# Binder replacements against bacterial 8-amino-7-oxononanoate synthase

Target, 8-amino-7-oxononanoate synthase: MDGVNFASQDYLSLSGHPEIKAAAREAIEDYGVHSAGSPALVGNTSVSIALERRIADFLDTEFVSLFPTGWAAGFGVIKGLVRPNDHIVIDALAHTCLQEGAQAATRNIHLFGHNDLAAARDKLTTIRAMDAHNGIMVVTEALFSMNSDTPDIAALQELAHEFDATLVVDVAHDLGAMGPGGQGHLGLQAMVGNVDLVMGSFSKTFASNGGFVAAKHRAVTEYLRFYASPNTFSNALSPIQAAIVLKAFDIVESPEGDRLRQTLMENIQLLRGHLHTAGFEIYGAPSPIVCVKMGTESIARLVSRHLYAQELVANLIEYPAVAKGHARFRLQVMANRTDADILTAVRGIATSHRHACIEQSDSAIPPSAPGGVF

Starting minibinder, 72 residues: MSDLLKKLLKEASKKTGFEHIFEPIIYNFEEKGYGNSLSDEEIEEYIEKVKSSSNKEEAYELFDEVIDKLEE

A model of the two together, with the target as the first chain:
Amino acid sequence: MDGVNFASQDYLSLSGHPEIKAAAREAIEDYGVHSAGSPALVGNTSVSIALERRIADFLDTEFVSLFPTGWAAGFGVIKGLVRPNDHIVIDALAHTCLQEGAQAATRNIHLFGHNDLAAARDKLTTIRAMDAHNGIMVVTEALFSMNSDTPDIAALQELAHEFDATLVVDVAHDLGAMGPGGQGHLGLQAMVGNVDLVMGSFSKTFASNGGFVAAKHRAVTEYLRFYASPNTFSNALSPIQAAIVLKAFDIVESPEGDRLRQTLMENIQLLRGHLHTAGFEIYGAPSPIVCVKMGTESIARLVSRHLYAQELVANLIEYPAVAKGHARFRLQVMANRTDADILTAVRGIATSHRHACIEQSDSAIPPSAPGGVF
Amino acid sequence: MSDLLKKLLKEASKKTGFEHIFEPIIYNFEEKGYGNSLSDEEIEEYIEKVKSSSNKEEAYELFDEVIDKLEE
Repeated sequence: MDGVNFASQDYLSLSGHPEIKAAAREAIEDYGVHSAGSPALVGNTSVSIALERRIADFLDTEFVSLFPTGWAAGFGVIKGLVRPNDHIVIDALAHTCLQEGAQAATRNIHLFGHNDLAAARDKLTTIRAMDAHNGIMVVTEALFSMNSDTPDIAALQELAHEFDATLVVDVAHDLGAMGPGGQGHLGLQAMVGNVDLVMGSFSKTFASNGGFVAAKHRAVTEYLRFYASPNTFSNALSPIQAAIVLKAFDIVESPEGDRLRQTLMENIQLLRGHLHTAGFEIYGAPSPIVCVKMGTESIARLVSRHLYAQELVANLIEYPAVAKGHARFRLQVMANRTDADILTAVRGIATSHRHACIEQSDSAIPPSAPGGVF
Repeated sequence: MSDLLKKLLKEASKKTGFEHIFEPIIYNFEEKGYGNSLSDEEIEEYIEKVKSSSNKEEAYELFDEVIDKLEE
């Protein structure tokens, strides 16, 4: 099966890059294949320290803690810092690792409607009226993988400070792939260096497993390094992984990185344009994540069954990840997609949707039947 | 590490909203033998600064400054 993959998160196509492969091979020769120690007890290698500094410089923060996965970083930043009596105010569309971290940390979880700043304010106001002592963590994403949109990060940071709360922004989907120099929405919104805590993942654009938490204060990253180890995750980020990510940052920050992001955006706009011409609605704004509206779960599931025959790989997003009646296909675009790949995806979606509508109509009473309407 | 210094670190931690953030500092100080570069008078001055701080960013900055002095 040679289906075109629109479910890959390798947005700049760096996992196959010759310089990434060369960096991996060189690191094997220099360090071997595995680090044999706990990050809390053994400390970092020289390459891991270089990576921490590189991320800190890139994000205009002072301190970075590395994690073995992006999931571990997202779960760990919440579970590590939030105590049972603290509170979490979290966007309803936040990623599962953030929501699971919240549930593991406290019962005091306050969901606010997606990007609803007024609702977030209402939650914070209620909390501080009853609890002036305990901590509050506000949690959002810079690029929401379920909706392809971004919050007003500056407004959320100001709101967090107003209520003596700490903002965490997950940049896993946009860092490297979007914005000036690859700074993502933090860069696009002039918020680089201005967010309390930034959490990210290397497993998307940066060609390696791993994640990070960036902070302005040493005490935070020292604490996370020591205590934020979910379950069995005491292993260090390997020197090979660190070397790969360092090389990925070199490419992201280079003129090649600028060209890759430009090509990626051209692919995104071409895909969105063709989908609109085919009559589909698309959630959110242009990003590597293109969320095609399907509506009801029944139609979306029928479309999903037909997509296999169209040689297209794409993810169905439906209740409970999104509200009922708001099912969508998430198409994740890479820089190395061709115009032919994009046309294959559009035809695959359009053909499958047509078949699904015919199939459902054949088995159901038409909405305008029997009176007939054009 | 003196009881007074532990009190300072605990008070600063509470002001950050993450009341346990001091724990690795105490552990590292006791394990690695950081120098005793702060007098009781200096620690008392920092405690008053923490109590008078108006937001958690000020508390973080005082906390980080104390760590830096302990490492001198």

The site centred on a target helix presenting nonpolar A219 and V220, aromatic Y223 and F226, and charged R218 and E222. Nearby lay target L81, loop residues R83 and H217, and strand residues M137 and T166. The binder met this surface with its second and fourth helices and a loop carrying F18.

All structures and outcomes were computed, not measured. Each mutant was made from and compared with the baseline, the best design up to that point.

## H20Q/I21M/Y60S

Under H20Q/I21M/Y60S, the predicted interface became much weaker. In the baseline, binder H20 hydrogen-bonded to target R83, I21 lay against target A219 and Y223, and Y60 covered target H217 and V220. The mutant could not be placed reliably, so the loss could not be traced to any one replacement. The starting design remained the baseline.

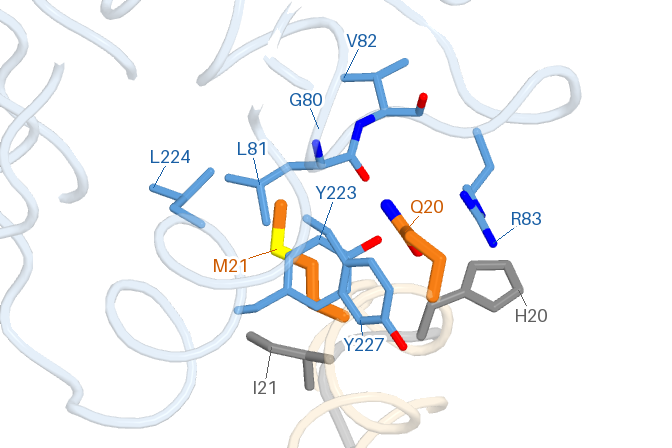
H20Q and I21M overlaid on the baseline pose near target L81, R83 and Y223, with old side chains gray, new ones orange and target residues blue. Each close-up shows one of several predicted models, with close polar atoms joined by dashes; the discussion ignores those that don't recur across predictions.

## I25V/E57D/I67L

I25V/E57D/I67L — predicted call: better. Binder V25 met target E222 and Y223, where isoleucine had made no lasting contact, and L67 settled against target R218 and A219, which I67 had only grazed. The shorter D57 kept the hydrogen bond to target H217 without glutamate's close approach to target D196, plausibly easing repulsion. Binder E19 also gained a salt bridge to target R83, while H20 lost its bond there. All three replacements were carried forward.

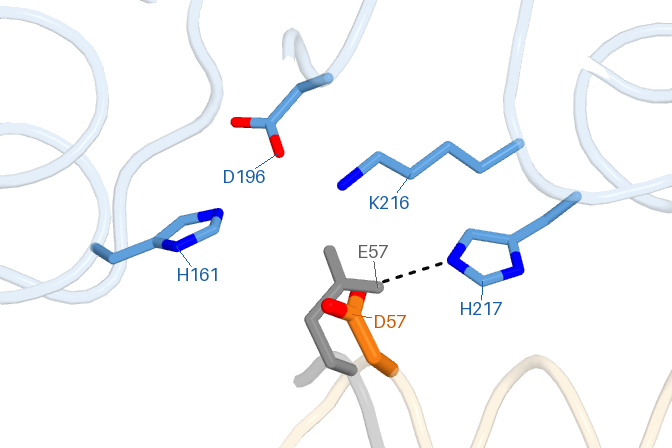
E57D beside target D196 and H217.

## I21Y/D64W

I21Y/D64W made the design bind far worse in the prediction, and the baseline stood. Binder I21 had fitted against target A219, V220 and Y223, while D64 hydrogen-bonded to the backbone of target R218 and A219. Aspartate suits the exposed amides at the start of a helix, and tryptophan cannot accept those bonds. Either ring may also have been too bulky, though no dependable pose emerged to show it.

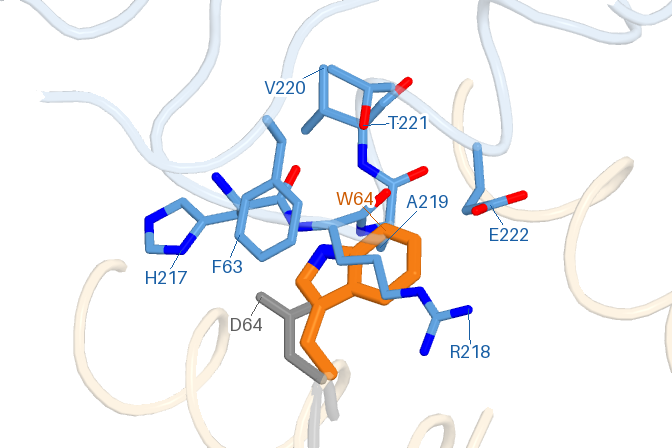
D64W overlaid on the baseline pose near target H217, R218 and A219.

## I21L/P24Y

With I21L/P24Y, the modelled interface weakened, and neither replacement was kept. Binder L21 retained target A219 and Y223 but lost V220, and Y24 retained target Y223 but lost Y227. The salt bridge from binder E19 to target R83 also disappeared. The original side chains may simply have matched the shape of this patch better.

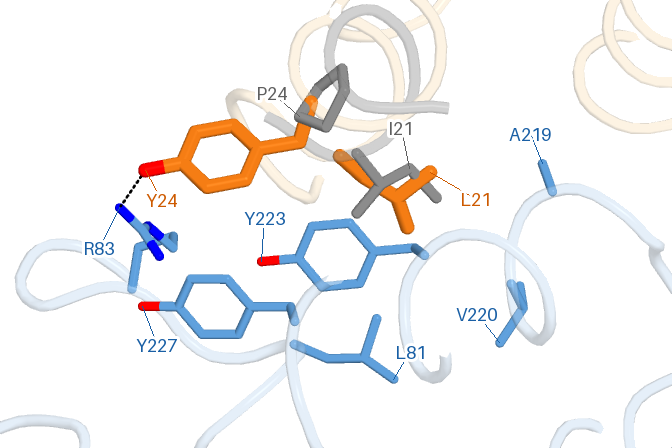
I21L and P24Y near target V220, Y223 and Y227.

## H20W/F29Q/E71W

H20W/F29Q/E71W — computed call: far worse, leaving the baseline unchanged. Binder H20 had hydrogen-bonded to the backbone of target G80 and L81, F29 had rested on target R218 and E222, and E71 had formed a salt bridge with that arginine. The mutant had no trustworthy pose, so blaming the lost charge or altered packing remained an inference.

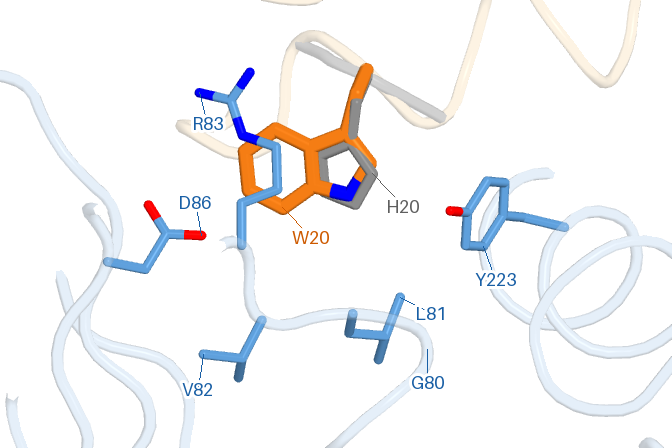
H20W near target G80, L81 and R83.

## H20V/V25M

H20V/V25M was predicted to make binding much poorer and was dropped. Valine lacks the polar atoms with which binder H20 had bonded to the target backbone, and methionine may have been too long for V25's place against target E222 and Y223. The modelled complex was too uncertain to confirm either idea.

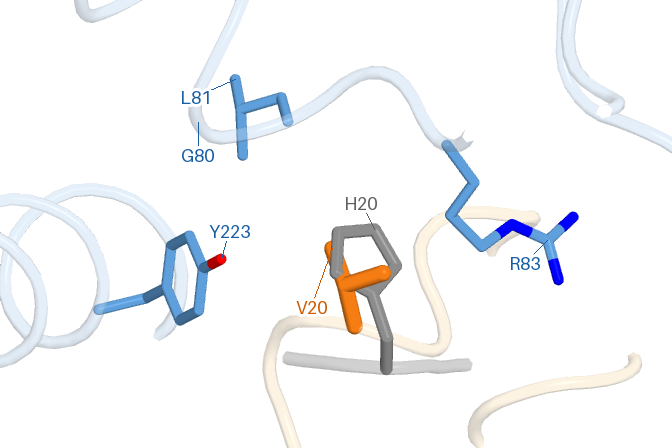
H20V near target G80, L81, R83 and Y223.

## F22M/Y60F

Under F22M/Y60F, the predicted interface became stronger. Binder F60 kept target H217 and V220 and added A219, which position 22 no longer touched. A ring without a hydroxyl may have suited this largely nonpolar spot, although Y60F was never tested alone. Binder I21 also reached target L81, while E19 lost its salt bridge to target R83. This mutant became the baseline.

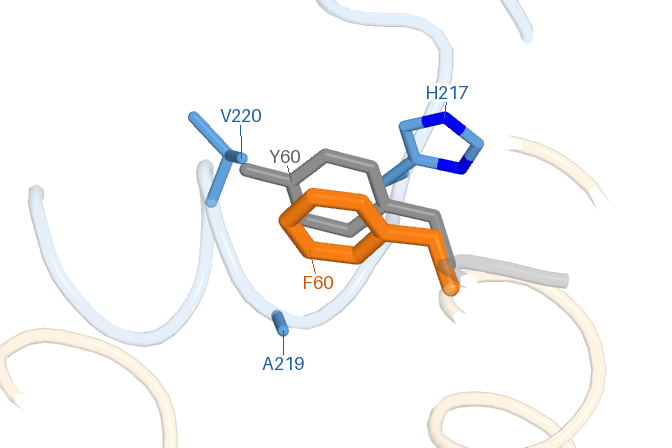
Y60F beside target H217, A219 and V220.

## T16P/K56S

T16P/K56S — modelled call: far better. Binder T16 had lacked a steady partner, whereas P16 lay against target H133 and D164 and made a backbone hydrogen bond to target R128. Nearby, binder F18 gained target L81, V82 and D86, suggesting that proline held the loop in a favorable shape. S56 gave up lysine's salt bridge to target D164, and its own effect could not be separated. Both replacements joined the baseline.

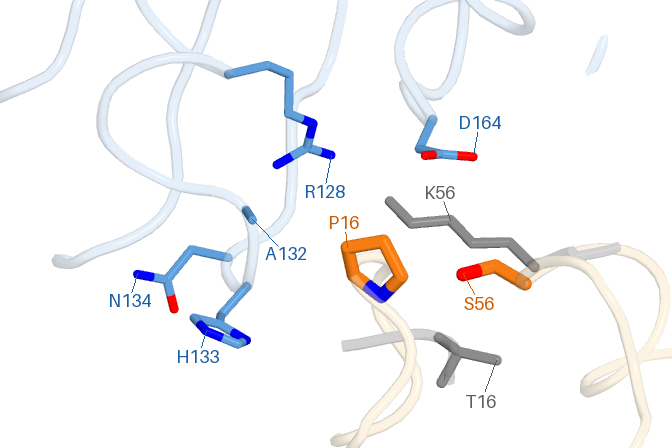
T16P and K56S, with the old binder overlaid on the new pose, near target R128, H133 and D164.

## P16R/M22F/F29Y

P16R/M22F/F29Y made the design bind worse in the model and was not retained. Binder R16 formed a salt bridge with target D164 but brought its positive charge close to target R128, where proline's backbone bond had been. F22 regained target A219, while Y29 lost target R218. Repulsion and a looser loop may have outweighed the gains, which included a salt bridge from binder K32 to target E222.

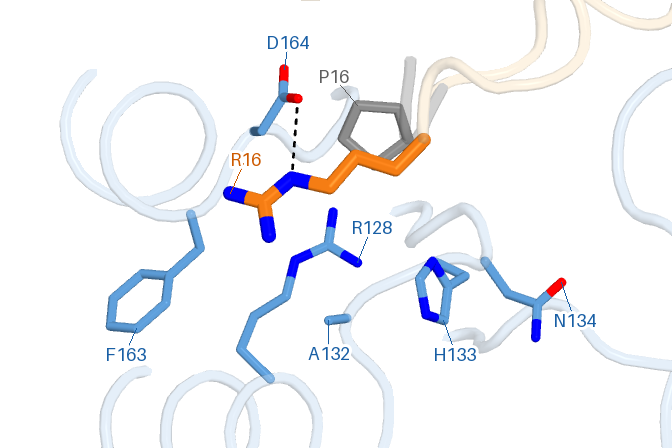
P16R near target R128, H133 and D164.

## F29Y/L67D

With F29Y/L67D, the computed interface weakened sharply, so the baseline stayed. Binder F29 and L67 had both leaned on target R218, with L67 also covering target A219. Aspartate might seem a natural partner for arginine, but here it probably removed useful nonpolar packing. No reliable pose was found, and F29Y may have shared the blame.

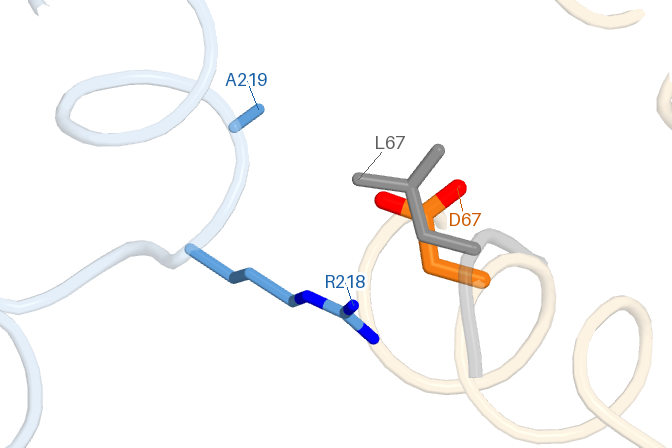
L67D overlaid on the baseline pose beside target R218 and A219.

## F29A/L67P/E71I

F29A/L67P/E71I — predicted call: far worse, and none was kept. Each of these binder positions had engaged target R218. Alanine removed a ring, isoleucine removed a salt-bridging charge, and proline probably distorted the fourth helix, being less welcome there than in a loop. The mutant's position on the target remained unresolved.

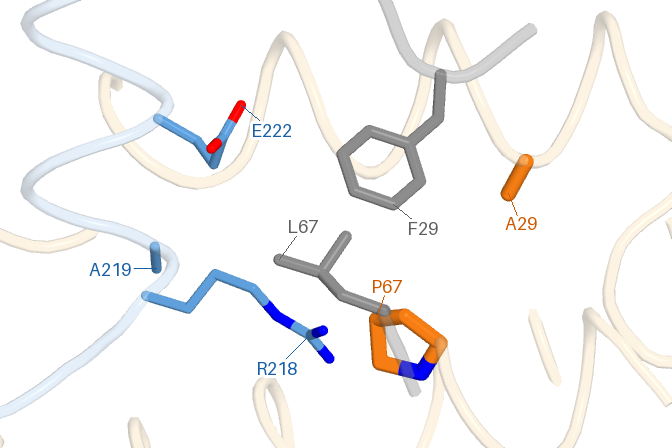
L67P and F29A near target R218, A219 and E222.

## K15R/F18Y/F63M

K15R/F18Y/F63M made predicted binding much worse, and the baseline held. Binder Y18 hydrogen-bonded to target T166 but lost target V82, D86, G135, I136 and M137, while P16 lost its bond to target R128. Accommodating the hydroxyl may have displaced the loop. Binder M63 also lost phenylalanine's contact with target A219, and R15 found no steady partner where lysine had brushed target H133.

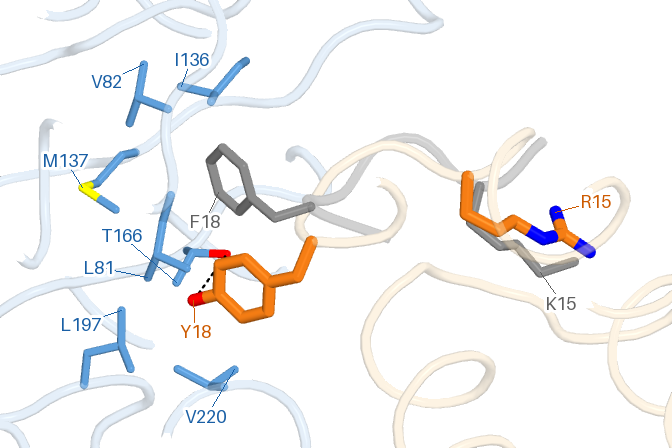
F18Y and K15R with target L81, M137, T166 and V220.

## P24G/D57Y/E71R

Under P24G/D57Y/E71R, the modelled interface became far weaker, and the mutant was set aside. Binder G24 lost target Y223 and only skimmed Y227. Y57 traded its bond to target H217 for bonds to target D196 and the A165 backbone. R71 paired with target E222 but faced the like charge of target R218. The binder's loop also lost contacts at P16 and F18, so the damage may have had several sources.

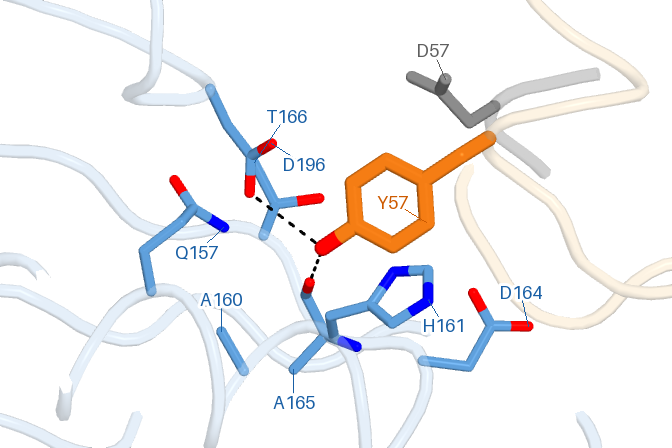
D57Y near target H161, A165 and D196.

## T16P/F22M/I25V/K56S/E57D/Y60F/I67L

The best design overall: MSDLLKKLLKEASKKPGFEHIMEPVIYNFEEKGYGNSLSDEEIEEYIEKVKSSSNSDEAFELFDEVLDKLEE

It ranked far above the start, and its interface was predicted with confidence.

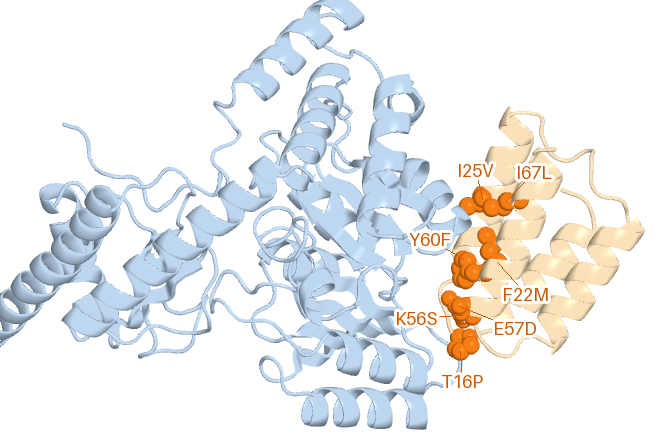
The final complex, with the target pale blue, the binder pale orange and side chains that differ from the start as orange spheres.

## What the predictions favored

Because replacements always came in groups, preferences at single positions were inferred. In the binder's loop, the predictions favored proline at 16, beside target R128, H133 and D164, and phenylalanine at 18, in the largely nonpolar patch around target L81, V82, I136 and M137. On the second helix, they favored hydrogen-bonding histidine at 20 near target L81 and R83, compact I21, P24 and V25 around target Y223, and phenylalanine at 29 against target R218 and E222.

On the binder's fourth helix, they favored nonpolar F60, F63 and L67 around target A219, bordered by acids: D57 for target H217, D64 for the backbone of target R218 and A219, and D68 and E71 for the R218 side chain.

The predictions disfavored mutants that replaced binder H20, put large rings at 21, 24, 57 or 64, added a hydroxyl at 18 or 29, placed charge or proline at 67, or brought positive charge near target R128 or R218. New polar bonds did not rescue mutants that also lost established packing.